An arginine stands out at this site, its long, charged side chain lying near a patch of isoleucines on a surface of strands and loops. The target was a DUF538 domain-containing protein from rosids, and the binder was a 64-residue minibinder that met it with two helices. All structures and effects on binding described here were computed, and none has been checked by experiment.

Target sequence: MSSQQLIATHRDGAEIHHGEDVCKQKSHQLLEKMHLPCGLLPLDDVVEFGYNATSGFVWLKQKKRKEHRFHAVGRTVSYDTEVMGFVEEHRMRRLSGVKSKEILIWVSISDIYVDPSTDPDKITFANGTGISRSFPITAFQLEEGEDGNGTNGKK

Starting binder: SQLEEDREQYATLRDLLGQSIRAIAKYEREGDPANAGKLRWLRNFKRSLRRAIRETARRIARAQ

Backbone model:
């Protein structure tokens, strides 16, 4: 099913917002509600946010593809112009539009989750083949002031 | 340091390689043709990992 068909299927009854500030605020609220770190989706120029609470389906549209460097773990993650998936307590699943750069190649991420009964301080990124990486959850919280101490994190 | 970064990269690559080998073995045992795409991807990923491990090991050896 194409991304457009999936969005259309879940659009009826969904909470939909436009405008960068509102969309960012709503995405952070949703992640917080699901006990996921709010820094997981550091999108810019977000033009649309949608969330269907009945199905758990969420989508975000941004103007341009973005690469973001999570400096605390030395990982680069890319976010396509359309990012979508299903969100539940401690987990996003069936993600589309998110890839992690594993040293050599881009790897599509299908699931991001925390297992609070086993290790509440770790977050796991998994792809559909069973490969996974775990990191400290604090590496993906929002930084103080969003842009830290003025450093832009360039080399 | 570059040496410390290369050692961390080497450990990460070795872990991913182990995960890939185990996943390939699992899917081969199951024999489900629906997993053919996953197997192809994993075999390519494993090949890339082995190449990167060799390159990283060479950098570490030259730095010592």
């Amino acid at each position: 099913m194409s991304s457009q068909q999936l969005i259309a299927t879940h659009r009826d009854g969904a909470e939909i917002h436009h405008g960068e500030d509102v969309c960012k605020q709503k995405s952070h609220q949703l992640l917080e509600k699901m006990h996921l770190p709010c820094g997981l989706l550091p999108l810019d120029d977000v033009v649309e946010f949608g969330y269907n609470a009945t199905s758990g389906f969420v989508w975000l549209k941004q103007k341009k593809r973005k690469e973001h460097r999570f400096h605390a773990v030395g990982r680069t993650v890319s976010y396509d112009t359309e990012v979508m998936g299903f969100v539940e307590e401690h987990r996003m699943r069936r993600l589309s539009g998110v890839k992690s750069k594993e040293i050599l190649i881009w790897v599509s991420i299908s699931d991001i989750y925390v297992d609070p009964s086993t290790d509440p301080d770790k977050i796991t990124f998994a792809n559909g083949t069973g490969i996974s990486r775990s990191f400290p959850i604090t590496a993906f919280q929002l930084e103080e002031g969003e842009d830290g101490n003025g450093t832009n994190g360039k080399k | 340091s570059q040496l410390e970064e290369d050692r961390e990269q080497y450990a990460t690559l070795r872990d991913l390689l182990g995960q890939s080998i185990r996943a390939i073995a699992k899917y081969e045992r199951e024999g489900d043709p629906a997993n053919a795409g996953k197997l192809r991807w994993l075999r390519n990923f494993k090949r890339s990992l082995r190449r990167a491990i060799r390159e990283t090991a060479r950098r570490i050896a030259r730095a010592q």

On the binder's first helix, L13 lay against target I103 and L16 against target R133, while Q19 and Y27 hydrogen-bonded to the backbone of target S132 and T129, respectively. On the second helix, K38, W41, L42 and F45 together covered target I105, V107, T129 and I131. Every swap was made in the binder, and each trial was compared with the current lead, the best design up to that point.

## Trial 1: Q9K and L42I

The paired swaps Q9K and L42I ranked worse than the starting design and were dropped. Q9, on the first helix, had made no lasting contact, whereas L42, on the second, had rested on target T129 and I131. The variant could not be placed reliably on the target. Isoleucine branches closer to the backbone than leucine and may have fitted less well, but the added lysine could also have been responsible.

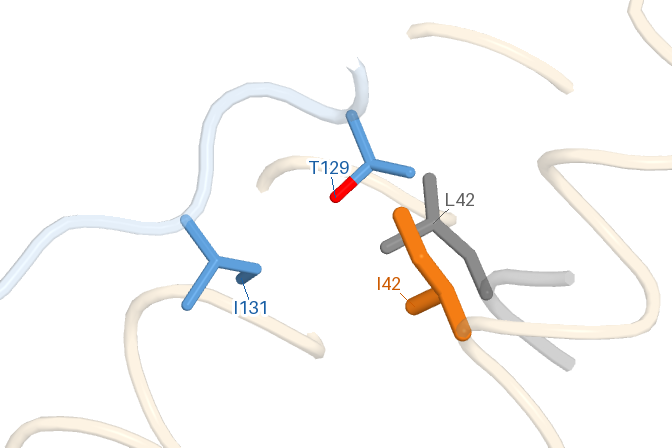
Binder L42I is shown beside target T129 and I131, with the old side chain gray, the new one orange and the target's residues blue. Dashes in these pictures mark polar contacts in a single prediction; the text counts only contacts that most of the models share.

## Trial 2: Q19E and L49A

With Q19E and L49A, the binder was predicted to bind more weakly, and the starting design stayed ahead. Q19 had hydrogen-bonded to the backbone of target S132, while L49, on the second helix, had no consistent partner. Glutamate lacks glutamine's ability to donate a hydrogen bond, and alanine might have loosened the binder's own packing. With no dependable pose, both explanations remained open.

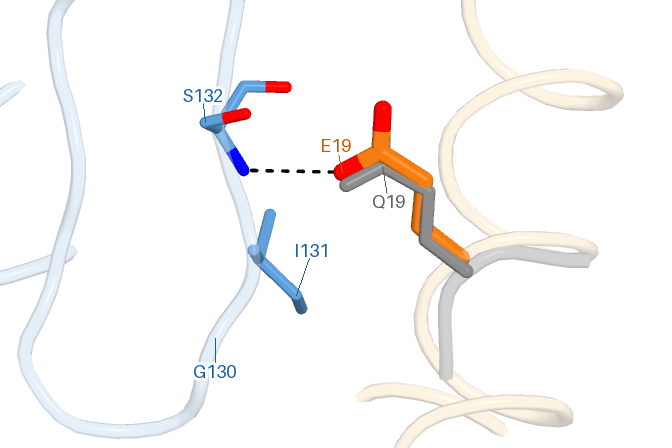
Binder Q19E appears with target G130, I131 and S132.

## Trial 3: T12I

T12I ranked far better and became the current lead. On the first helix, threonine had only grazed target R133, but isoleucine settled against it. Although arginine ends in a charge, its stem is a run of methylene groups that can support nonpolar packing. Exchanging a hydroxyl for more hydrocarbon probably took advantage of that surface.

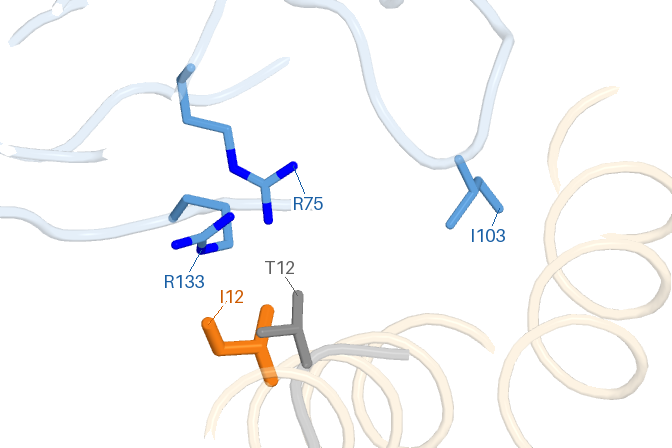
Binder T12I is drawn among target R75, I103 and R133.

## Trial 4: W41S

The swap W41S weakened predicted binding and was set aside. Tryptophan had spanned target V107 and T129, where the much smaller serine held no regular contact. Binder F45 also traded its contact with target I103 for one with E102. The broad indole ring seemed to supply coverage that serine could not, and perhaps helped position F45.

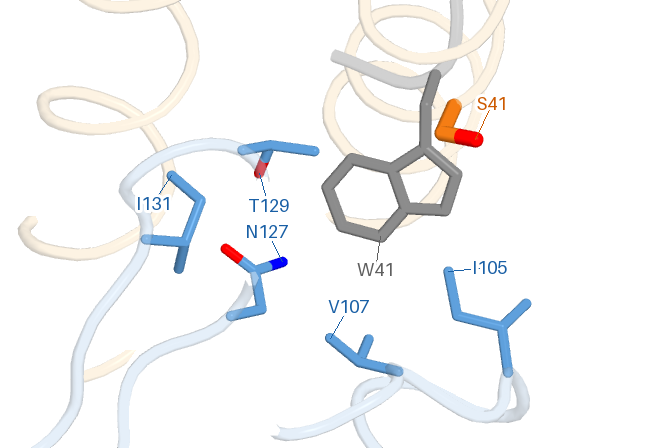
Binder W41S is shown with target I105, V107, N127, T129 and I131.

## Trial 5: F45V

F45V ranked worse, leaving the current lead unchanged. In that lead, phenylalanine reached target I103, I105 and I131, whereas valine only brushed I131. Binder W41 picked up a contact with target N127, evidently too little to compensate. Since both side chains are nonpolar, the loss likely came from valine's shorter reach across the isoleucine patch.

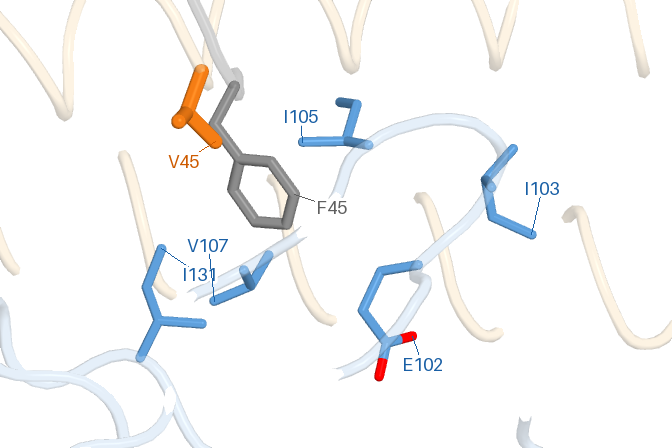
Binder F45V faces target E102, I103, I105, V107 and I131.

## Trial 6: S48L

S48L left the ranking about the same and was not adopted. On the second helix, serine had been at the fringe of target I103, and leucine leaned on I105 instead. Leucine against isoleucine is a reasonable chemical match, so the contacts did not explain why no benefit appeared.

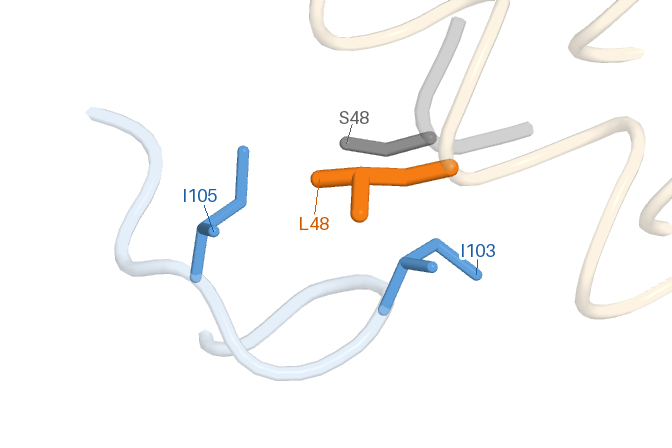
Binder S48L is drawn beside target I103 and I105.

## Trial 7: I12Q

Predicted binding was far weaker with I12Q, so isoleucine stayed. Its contact with target R133 gave way to a complex whose arrangement was uncertain. Glutamine is long enough to reach a neighbor, but its polar amide would plausibly be a poor substitute for hydrocarbon along the arginine's stem.

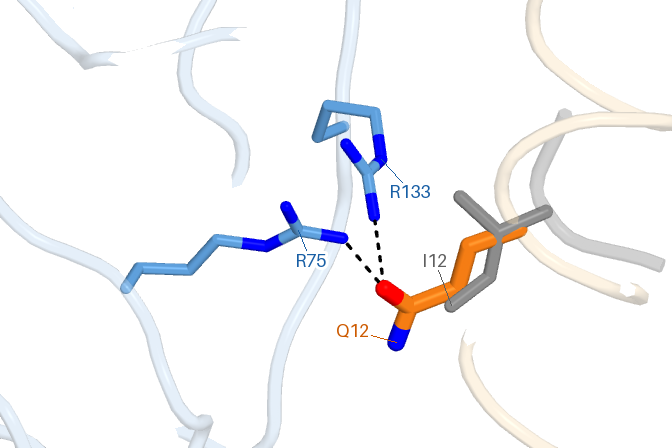
Binder I12Q appears near target R75 and R133.

## Trial 8: S20T and A52S

Together, S20T and A52S ranked worse and were discarded. At position 20 on the first helix, serine and threonine both merely skimmed target I131. On the second helix, A52 had sat against target I103, and serine kept only a faint contact there. A hydroxyl facing a nonpolar side chain was a possible cause, although neither swap was tested alone.

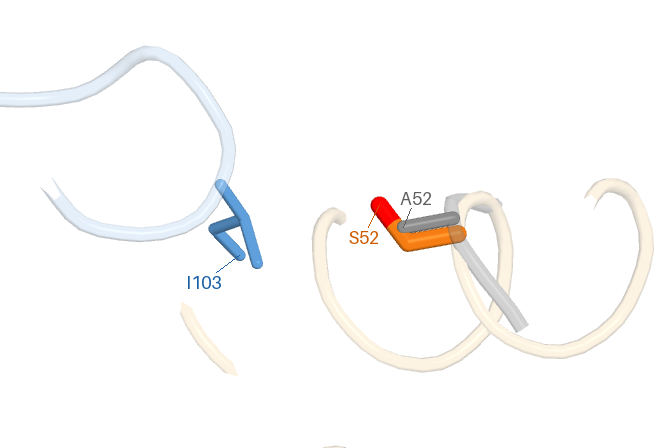
Binder A52S is shown next to target I103.

## Trial 9: Y27I

The Y27I variant was predicted to bind more weakly and did not replace the current lead. Tyrosine had hydrogen-bonded to the backbone of target T129, in a loop, whereas isoleucine found no stable partner. Being shorter and lacking a hydroxyl, it presumably could neither reach the loop well nor satisfy its polar backbone.

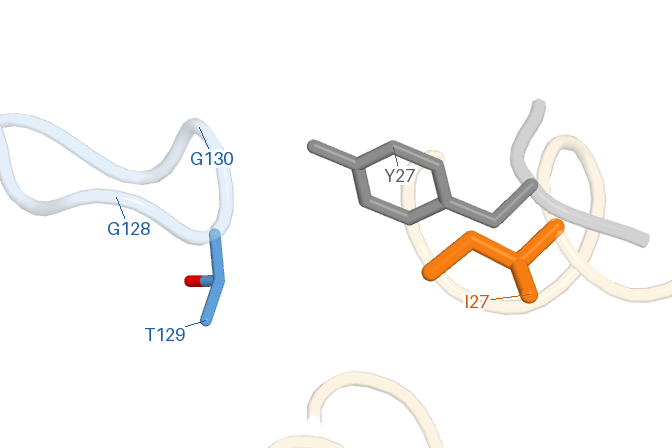
Binder Y27I is drawn with target G128, T129 and G130.

## Trial 10: L16V and Y27F

Combining L16V with Y27F gave a design that ranked worse, and neither swap was kept. L16 had lain along target R133, but valine made only glancing contact with R133 and I131. Phenylalanine at position 27 still met target T129, though without tyrosine's hydrogen bond. Each swap removed something plausibly useful, and their shares of the loss could not be separated.

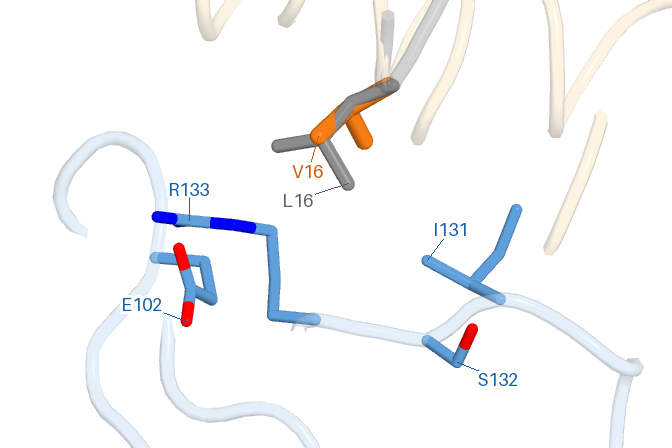
Binder L16V appears with target E102, I131, S132 and R133.

## Trial 11: I12H

I12H ranked far worse, and the current lead stood. Where isoleucine had pressed against target R133, histidine yielded no trustworthy binding arrangement. Taken with the threonine and glutamine variants, this suggested that position 12 favored an aliphatic side chain and tolerated larger polar ones especially poorly.

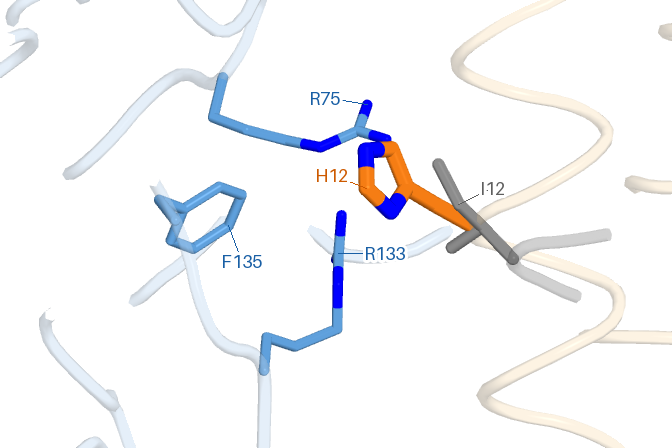
Binder I12H is shown among target R75, R133 and F135.

## Trial 12: A23L and S48H

A23L and S48H were together predicted to bind more tightly, and both entered the current lead. On the first helix, A23 had scarcely reached target T129, while leucine extended onto G130 and I131. Glycine has no side chain, which may have left room for leucine to lie close to the strand. At position 48, histidine replaced serine's marginal contact with target I103 by resting on I105. Leucine had reached I105 without benefit in trial 6, but histidine differs chemically, so the gain could not be assigned to either swap.

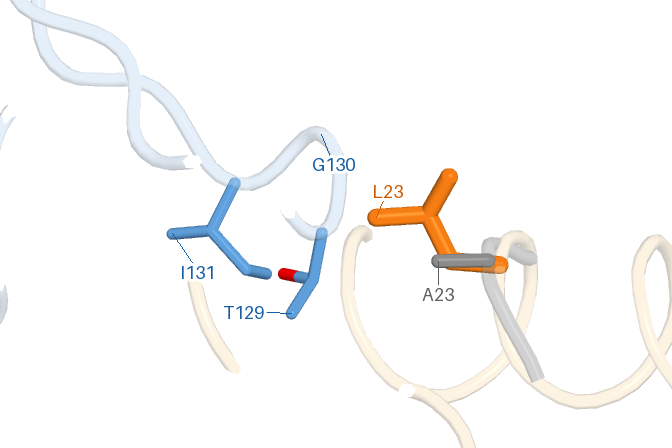
Binder A23L is drawn against target T129, G130 and I131.

## Trial 13: L16Q

L16Q made predicted binding far weaker and was rejected. Leucine's packing against target R133 disappeared, and glutamine hydrogen-bonded to the backbone of target S132 instead. A new hydrogen bond need not be a net gain, because polar groups must give up water to form it. Here it apparently fell well short of replacing the nonpolar contact.

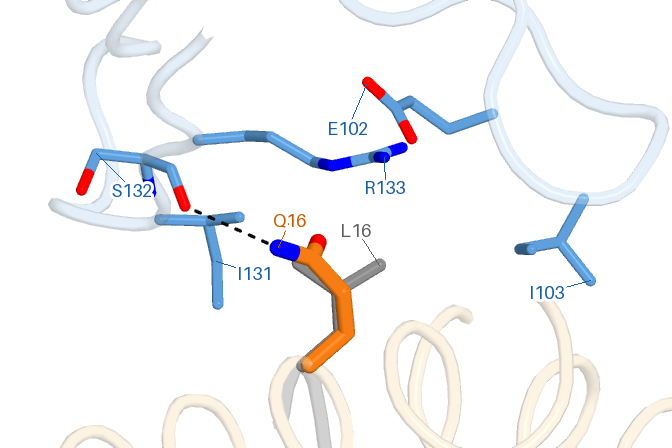
Binder L16Q appears with target E102, I103, I131, S132 and R133.

## Trial 14: L16Q and W41K

Pairing L16Q with W41K also ranked far worse, so the current lead was retained. L16 had covered target R133, and W41 had covered V107 and T129, but the variant had no well-defined position on the target. Both helices had lost a hydrophobic contact residue. Since L16Q alone had already been very costly, the trial revealed little about lysine itself.

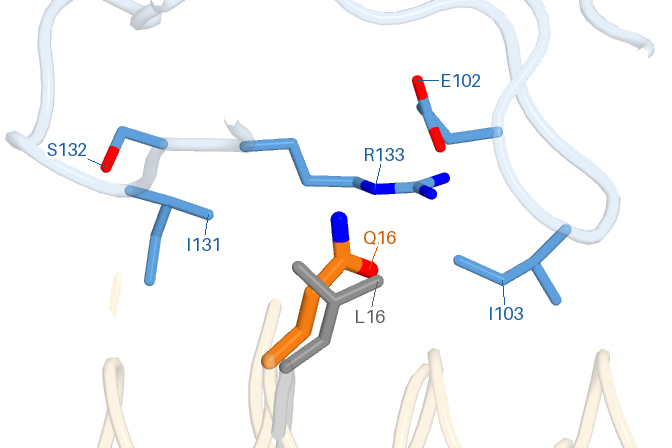
Binder L16Q, from the double swap, is shown with target E102, I103, I131, S132 and R133.

## Trial 15: L13A

With L13A, the design ranked far better and took over as the current lead. Alanine still touched target I103, as leucine had, but the surrounding contacts changed. Binder I12 now reached I103 too, and binder H48 formed a hydrogen bond to its backbone. The smaller side chain probably let this target loop nestle between the helices, implying that leucine had been crowding it.

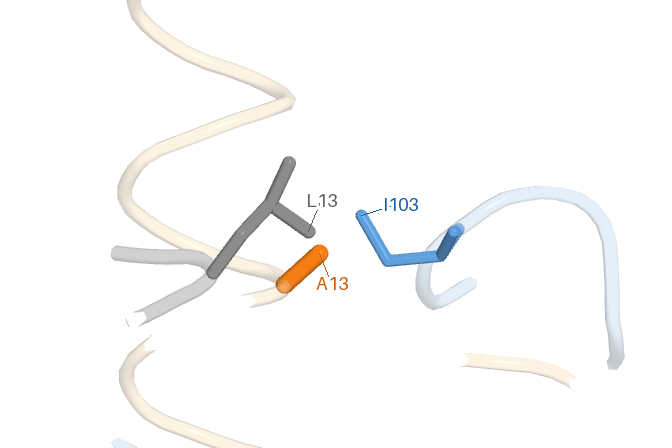
Binder L13A is drawn beside target I103.

## Trial 16: S20W

S20W was predicted to bind far more weakly and was not carried forward. Serine had made only light contact with target I131, and the tryptophan variant could not be positioned with confidence. That light contact may have reflected a narrow gap, too tight for an indole ring, though the uncertain structure left this unconfirmed.

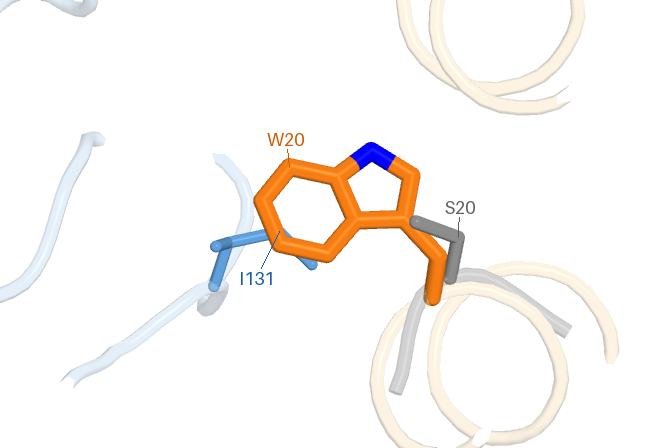
Binder S20W is shown near target I131, with the variant laid onto the earlier design's pose.

## Trial 17: A13V and H48I

The combination of A13V and H48I ranked worse and was dropped. Valine kept alanine's contact with target I103, and isoleucine kept histidine's contact with target I105, but its side chain could not supply the hydrogen bond to the I103 backbone. Binder I12 and L49 also lost touch with I103. Renewed crowding at position 13, the missing hydrogen bond, or both could have accounted for the decline.

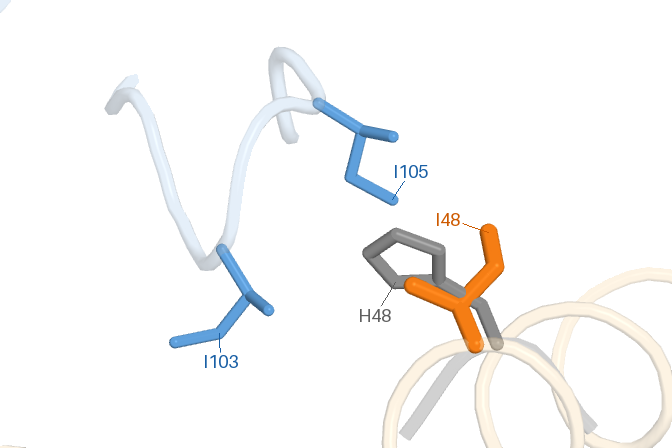
Binder H48I appears beside target I103 and I105.

## What the target favored

The best design overall came from trial 15 and carried T12I, L13A, A23L and S48H. It ranked far better than the start, and its interface was modelled with confidence.

Final binder: SQLEEDREQYAIARDLLGQSIRLIAKYEREGDPANAGKLRWLRNFKRHLRRAIRETARRIARAQ

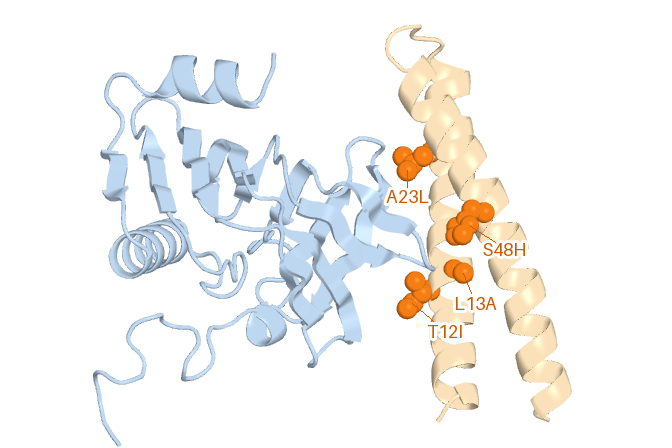
The whole final complex is shown with the target pale blue, the binder pale orange and the side chains that differ from the start as orange spheres.

On the binder's first helix, the predictions favored aliphatic side chains against target R133, supplied by I12 and L16, and a small residue at position 13 beside target I103. These positions gave some of the largest effects. On the second helix, they favored large aromatics, with W41 over target V107 and T129 and F45 over I105 and I131. Binder K38, L42 and L49 added packing, although their individual importance was not established.

The preferred design also hydrogen-bonded to the target's backbone, through binder Q19 to S132, Y27 to T129 and H48 to I103. Of these, only Y27 was replaced in a single swap, and H48 was favored jointly with L23, which covered target G130 and I131.

The predictions argued against polar side chains at binder positions 12 and 16, leucine's bulk at 13, tryptophan at 20, and smaller replacements for Y27, W41 or F45. Overall, they favored a binder that covered the arginine's stem and the isoleucine patch with nonpolar surface while leaving room for the loop around target I103.